Biochemist: How can a nanobody grip a patch that mixes greasy helical side chains and aromatic rings with polar groups that cost energy to strip of water? That is the problem on RecX, a regulatory protein from Lachnospiraceae.

The target sequence is MIVTKIEAATNAKYKVYIDGEYAFILYKKELSRYHIAAGQELEEGVWQKIRTEVIGKRAKLRALHLLNDMGRTEAQLRQKLERDGYTTDVVEEAVSYVKSFGYINDENYARIYIDNRKNRKSRKEIFANLLQKGIDREVVERVFEECYEGEDARKAIAQILKKKHYDPETADRKETQKILGYLSRKGFGYEDIFSVSEMLDIYDKTV

The starting nanobody is QVQLVESGGGLVQPGRSLRLSCAASGYDADILLYAWYRQAPGKQRELVASIISNVRANYADSVKGRFTISRDNGKNTVYLQMNSLKPEDTAVYYCNVFSDDYWGQGTQVTVSS

Predicted complex (target, then binder):
Amino acid sequence: MIVTKIEAATNAKYKVYIDGEYAFILYKKELSRYHIAAGQELEEGVWQKIRTEVIGKRAKLRALHLLNDMGRTEAQLRQKLERDGYTTDVVEEAVSYVKSFGYINDENYARIYIDNRKNRKSRKEIFANLLQKGIDREVVERVFEECYEGEDARKAIAQILKKKHYDPETADRKETQKILGYLSRKGFGYEDIFSVSEMLDIYDKTV
Amino acid sequence: QVQLVESGGGLVQPGRSLRLSCAASGYDADILLYAWYRQAPGKQRELVASIISNVRANYADSVKGRFTISRDNGKNTVYLQMNSLKPEDTAVYYCNVFSDDYWGQGTQVTVSS
Repeated sequence: MIVTKIEAATNAKYKVYIDGEYAFILYKKELSRYHIAAGQELEEGVWQKIRTEVIGKRAKLRALHLLNDMGRTEAQLRQKLERDGYTTDVVEEAVSYVKSFGYINDENYARIYIDNRKNRKSRKEIFANLLQKGIDREVVERVFEECYEGEDARKAIAQILKKKHYDPETADRKETQKILGYLSRKGFGYEDIFSVSEMLDIYDKTV
Repeated sequence: QVQLVESGGGLVQPGRSLRLSCAASGYDADILLYAWYRQAPGKQRELVASIISNVRANYADSVKGRFTISRDNGKNTVYLQMNSLKPEDTAVYYCNVFSDDYWGQGTQVTVSS
């Protein structure tokens, strides 16, 4: 196989192309160490050594570092590694490696995400956000059955009313209709909205 | 030269405790991941516990609630506190830091009446 192009990505990092295709990023010292230069033949054994001992190990270390900073979904980790310039096969190896230690678990991620937001946000909004983070719908549905209750939705509504400075004693019909519409657009169910309205005497103002 | 030295193994009765230590030397950078593995005679080496940073520990199901992994980054040392030991925990225990290439000699743990 032939090194066809070496393209500087930064002062320290170089994109290496082999047989016309992007292969990996190497540092300047690694180019020297493995004698990587445009137009040179690259032996299969050297390529395998670079792929496994340099690139594969680096991707695994990067995956661990990313997870040490914060929890991530499997999809988020894959995307970060792809953005760092790792090829699909390298990304799969790194993800499998960190999964073997239990540091990626989308079910646990969803559980924590819901618990931290269930008193401030609707089920519908939290659900949509978890899907957007790349977690399977079935996993999200299962975790919601465990973690999100009607009391949580009502607490979230009450908190929104307080932040909006909604006063049931002074609000007129138009103000009340506006806040109910807002809550509906935020994904709260009518039954939960109505339950909180009755506790705050909101219903009396609308009659 | 990179070295991993396990210690703290021994012979103990069921239900007792041991604390394993592993000192890592020869590393140029901070160690991100420590892991403990064990290997019983005739069996494959299995993951027991791992720790990323000082905070994110994970455990094999067979040891959850009984074993605790911890680390001292100032000493480049990882510990395994093993409580409520069972005969099934009998094995050679190895520490590992990120990479299959670096293994210590291990420390024998024997749990027997």

Structural biologist: All structures and binding effects here are computed, not measured. Numbering is sequential along each chain, not an antibody scheme. Initially, binder L32 and L33 in CDR1 lie against target L64, CDR2 meets target N68, F101 and Y103, and binder F98 in CDR3 covers target L61 and its neighbours.

Biochemist: Take S to Y at position 50, R to T at 56 and N to S at 58, all in CDR2. Gain, loss or wash?

Structural biologist: A large predicted loss. Binder S50 hydrogen-bonds to target Y103, while R56 and N58 bond to the backbone of target L67 and F101. The variant has no reliable pose. Tyrosine may crowd the site, or the shorter residues may fall short.

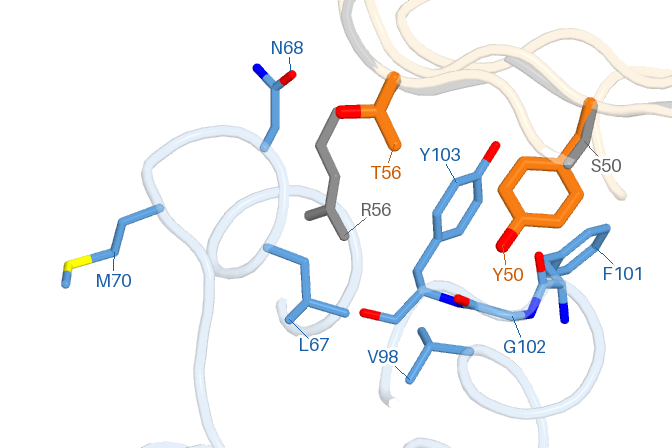
R to T at 56 and S to Y at 50 on the earlier pose, with old side chains gray, new ones orange and target residues, including L67, F101 and Y103, blue. Each close-up shows one of several predicted models, with close polar atoms joined by dashes; the text follows the consensus of the predictions, so the two can differ.

Biochemist: Should S to A at position 50 be avoided?

Structural biologist: Not necessarily; it is predicted to be neutral. Alanine gives up the hydroxyl's bond but packs against target F101 and Y103, so that bond seems dispensable. We keep serine.

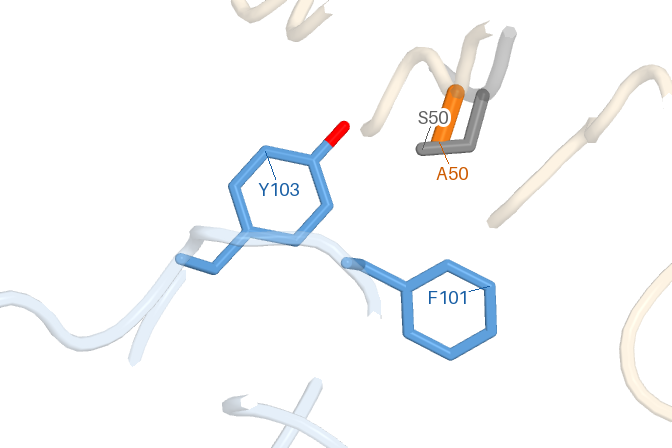
S to A at 50 beside target F101 and Y103.

Biochemist: How do I to T at position 52 and S to N at 99, in CDR3, affect affinity?

Structural biologist: Predicted affinity decreases. Threonine hydrogen-bonds to target N68 and still touches Y103, but loses isoleucine's contact with L64. Asparagine adds bonds to target K60 and Y97. The polar gains may not repay the lost hydrophobic packing, though neither mutation is isolated.

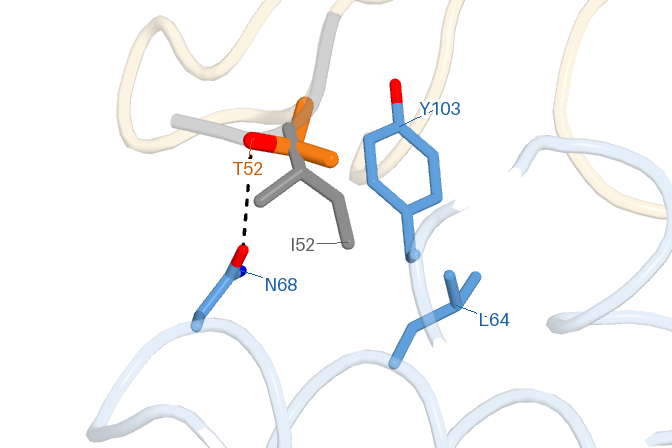
I to T at 52 with target L64, N68 and Y103.

Biochemist: Does binding rise after L to V at position 32, L to K at 33 and F to W at 98?

Structural biologist: No, it falls sharply in the prediction, leaving no credible pose. All three original residues touch target L64, and binder L33 also meets F101 and Y103. Burying lysine's charge there could be costly, but the size changes may matter too.

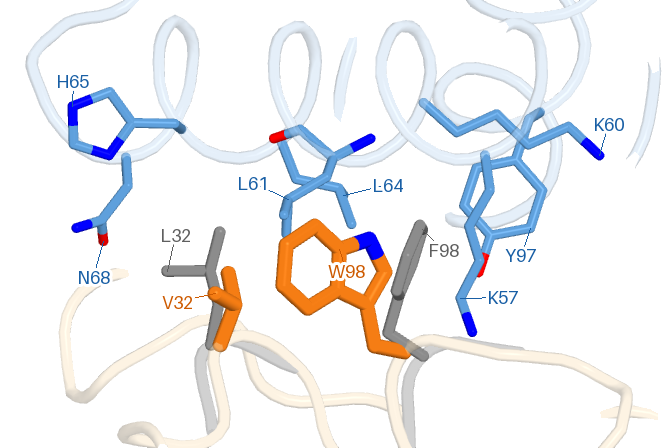
F to W at 98 and L to V at 32 on the earlier pose, near target L61, L64 and Y97.

Biochemist: With I to L at position 52 and F to H at 98, is the variant predicted to bind more strongly?

Structural biologist: Yes, it appears to, and it becomes the working design. Leucine keeps isoleucine's contacts with target L64, N68 and Y103. Histidine retains only target L61, dropping K57, K60, L64 and Y97. The contacts don't explain the gain, and neither mutation can take sole credit.

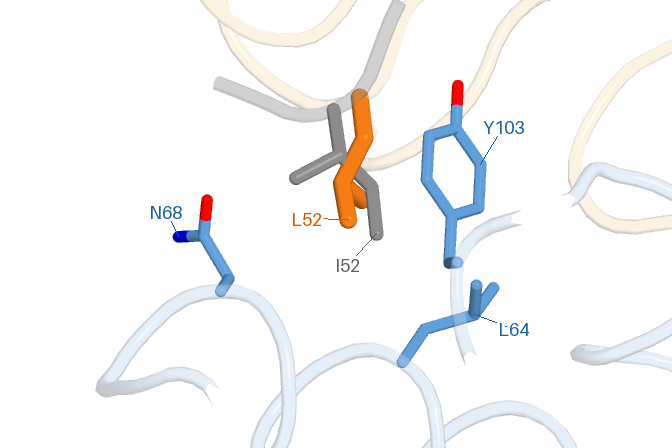
I to L at 52 against target L64, N68 and Y103.

Biochemist: A quick check on N to S at position 54 in CDR2: gain, loss or wash?

Structural biologist: A predicted wash, so it is left out. Asparagine has no lasting contact, whereas serine bonds to the side chain and backbone of target N68. However, binder L52 loses target L64 and a backbone bond to Y103, perhaps cancelling the benefit.

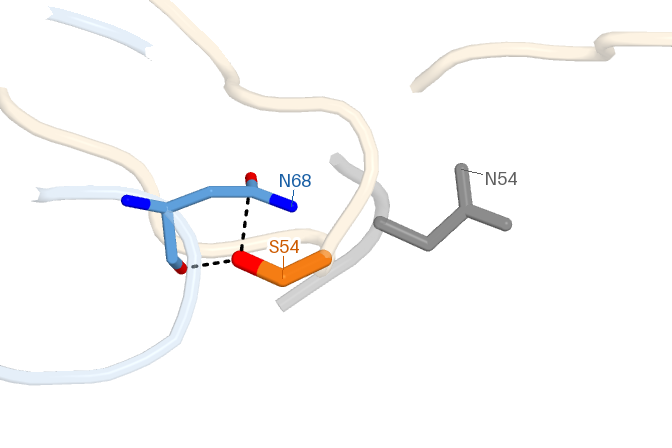
N to S at 54 by target N68, with the old binder laid onto the new pose.

Biochemist: Is S to F at position 50 something to avoid?

Structural biologist: Yes, predicted binding drops steeply, and no dependable pose emerges. Serine sits against target F101 and Y103. Since alanine is tolerated, the ring's bulk is a likelier cause than the missing hydroxyl.

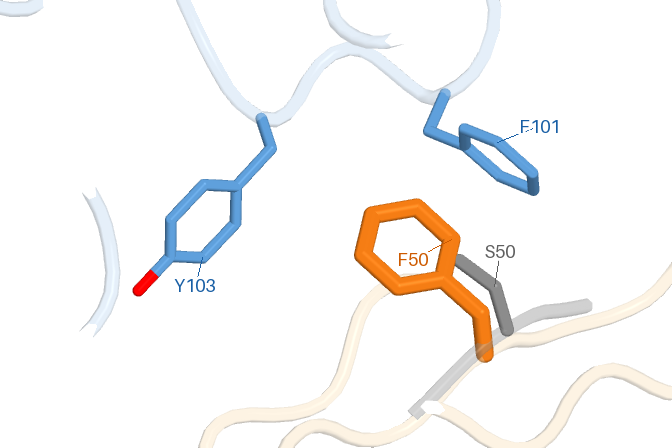
S to F at 50 with target F101 and Y103.

Biochemist: Evaluate S to N at position 50, S to Q at 53 and H to T at 98.

Structural biologist: There is no discernible effect on predicted affinity, so the working design stands. Asparagine keeps a bond to target Y103 and adds one to F101's backbone. Glutamine bonds to target N68 through its backbone, where serine used its hydroxyl, and threonine still touches L61. In this combination, position 98 manages without a ring.

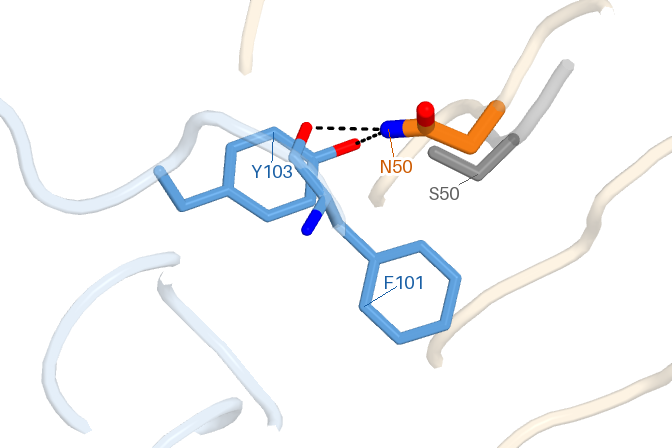
S to N at 50 next to target F101 and Y103.

Biochemist: Does binding go up with S to D at position 50, L to V at 52 and D to E at 100?

Structural biologist: No, the prediction falls a long way, with no convincing pose. Aspartate would put charge beside target F101, valine may not reach L64, and glutamate lengthens the CDR3 side chain that forms a salt bridge with target K57. Any could contribute.

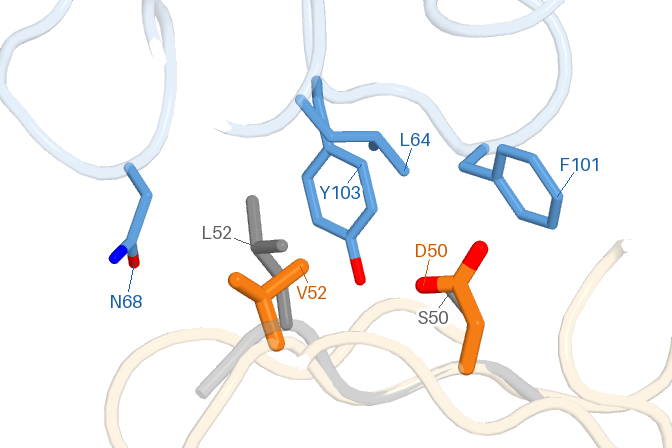
L to V at 52 and S to D at 50 on the earlier pose, near target L64, F101 and Y103.

Biochemist: Is a variant with L to V at position 32 and L to R at 52 expected to bind more strongly?

Structural biologist: No, it appears far weaker and cannot be placed reliably. Both leucines pack against target L64. Shortening one and swapping the other for a charged residue plausibly spoils that hydrophobic cluster.

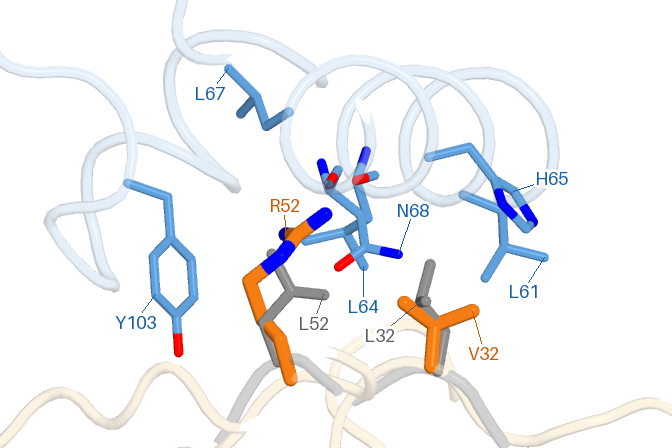
L to R at 52 and L to V at 32 on the earlier pose, around target L64, H65 and Y103.

Biochemist: Gain, loss or wash for L to K at position 32, L to I at 33 and N to L at 58?

Structural biologist: A heavy computed loss, without a trustworthy pose. Lysine brings charge to target L64 and H65, isoleucine reshapes the contact with F101 and Y103, and leucine cannot make asparagine's bond to F101's backbone. Their effects are inseparable here.

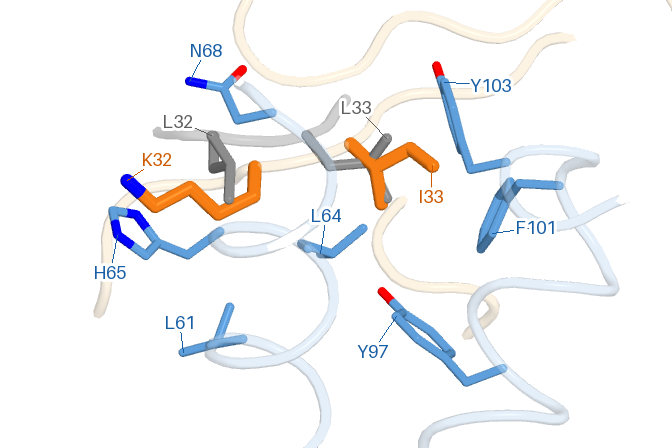
L to I at 33 and L to K at 32 among target L64, H65, F101 and Y103.

Biochemist: Should we avoid L to I at position 32, L to A at 52 and N to D at 58?

Structural biologist: As a set, yes; modelled binding plunges and the pose is uncertain. Isoleucine branches differently beside target L64, alanine removes most of the side chain touching L64 and Y103, and aspartate lacks asparagine's donor for F101's backbone. Each is a possible cause.

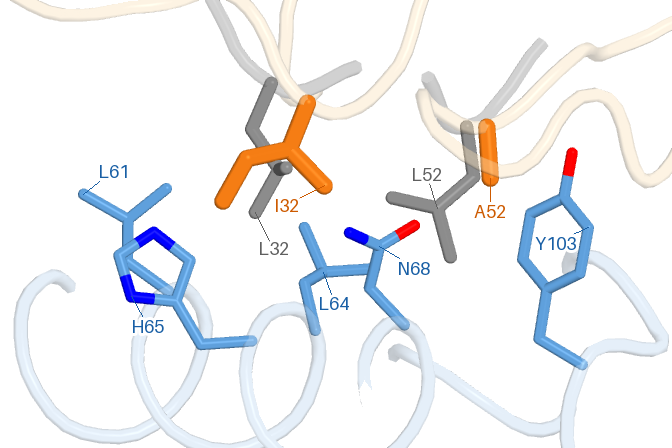
L to I at 32 and L to A at 52 near target L64, N68 and Y103.

Biochemist: What happens to affinity with A to S at position 29 and D to I at 30, in CDR1, plus N to S at 54?

Structural biologist: Predicted affinity increases, and all three enter the working design. Binder S54 again bonds to target N68, L32 gains target L61, and R56 reaches the backbone of target M70. Positions 29 and 30 make no stable contact before or after. Since serine at 54 alone is neutral, the CDR1 changes probably contribute indirectly, perhaps through loop shape.

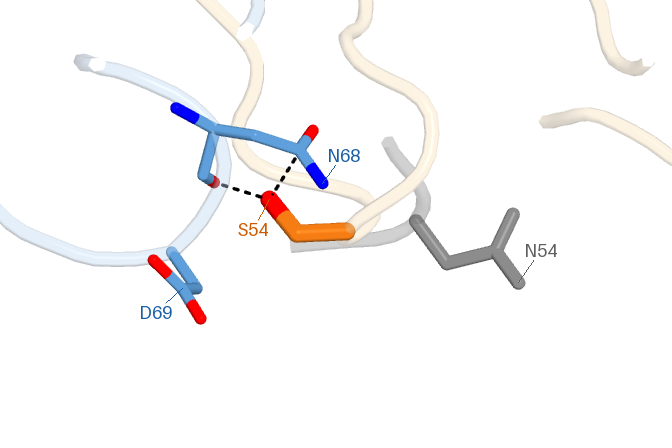
N to S at 54 with target N68 and D69, the old binder laid onto the new pose.

Biochemist: Determine whether binding rises after S to G at position 99.

Structural biologist: Yes, it rises in the prediction, and the working design takes the glycine. Serine rests on target Y97, whereas glycine only grazes Y97 and F101, and binder D100 loses its salt bridge to target K57. The contacts offer no explanation; glycine's backbone freedom might help CDR3 settle.

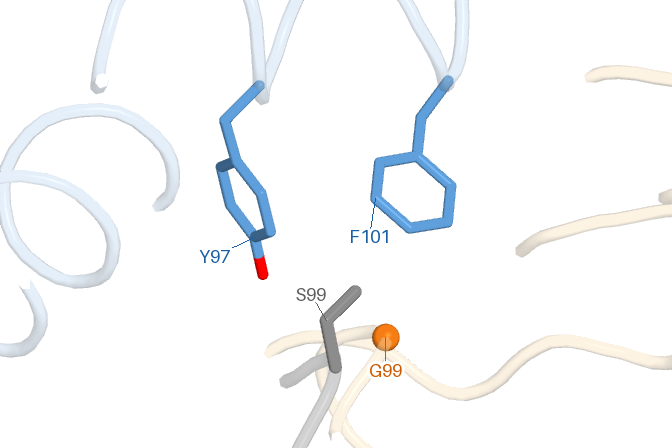
S to G at 99 near target Y97 and F101.

Biochemist: Is stronger binding predicted for I to G at position 51, L to E at 52 and S to K at 54?

Structural biologist: No, it appears much weaker, and the pose changes. The original residues engage target Y103, L64 and N68. Now glycine has no steady partner, glutamate brushes target M199 and lysine meets D201. The new charges may suit the original site poorly.

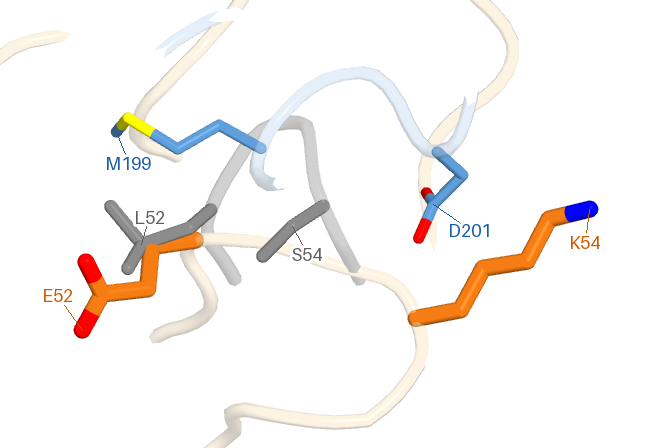
L to E at 52 and S to K at 54 by target M199 and D201, the old binder laid onto the new pose.

Biochemist: Which design comes out best overall?

Structural biologist: The one carrying S29, I30, L52, S54, H98 and G99. Its predicted binding is far better than the start's, with a confidently modelled interface.

Its sequence is QVQLVESGGGLVQPGRSLRLSCAASGYDSIILLYAWYRQAPGKQRELVASILSSVRANYADSVKGRFTISRDNGKNTVYLQMNSLKPEDTAVYYCNVHGDDYWGQGTQVTVSS

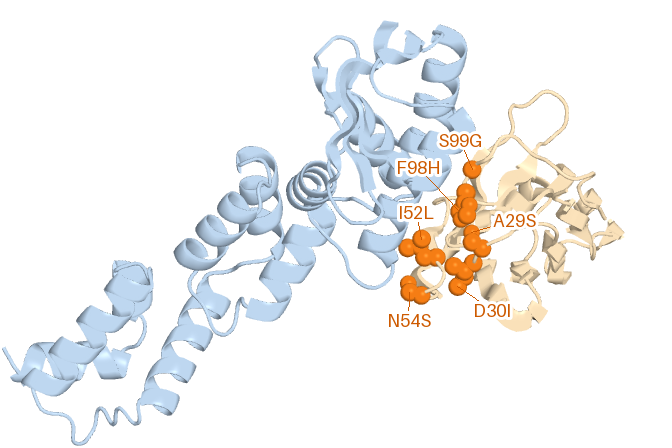
The final complex, target pale blue and binder pale orange, with mutated side chains as orange spheres.

Biochemist: So what does this target want?

Structural biologist: The predictions favor leucines at binder positions 32, 33 and 52 over target L61, L64, F101 and Y103, with framework L47 on F101. Around them, they favor hydrogen bonding from binder S53 and S54 to target N68, and from R56 and N58 to the target's backbone. Position 50 suits a small, uncharged residue, and CDR3 does well with histidine at 98 and glycine at 99. They disfavor an aromatic ring at 50 and, judging from combined mutations only, charged or shorter replacements for those three leucines.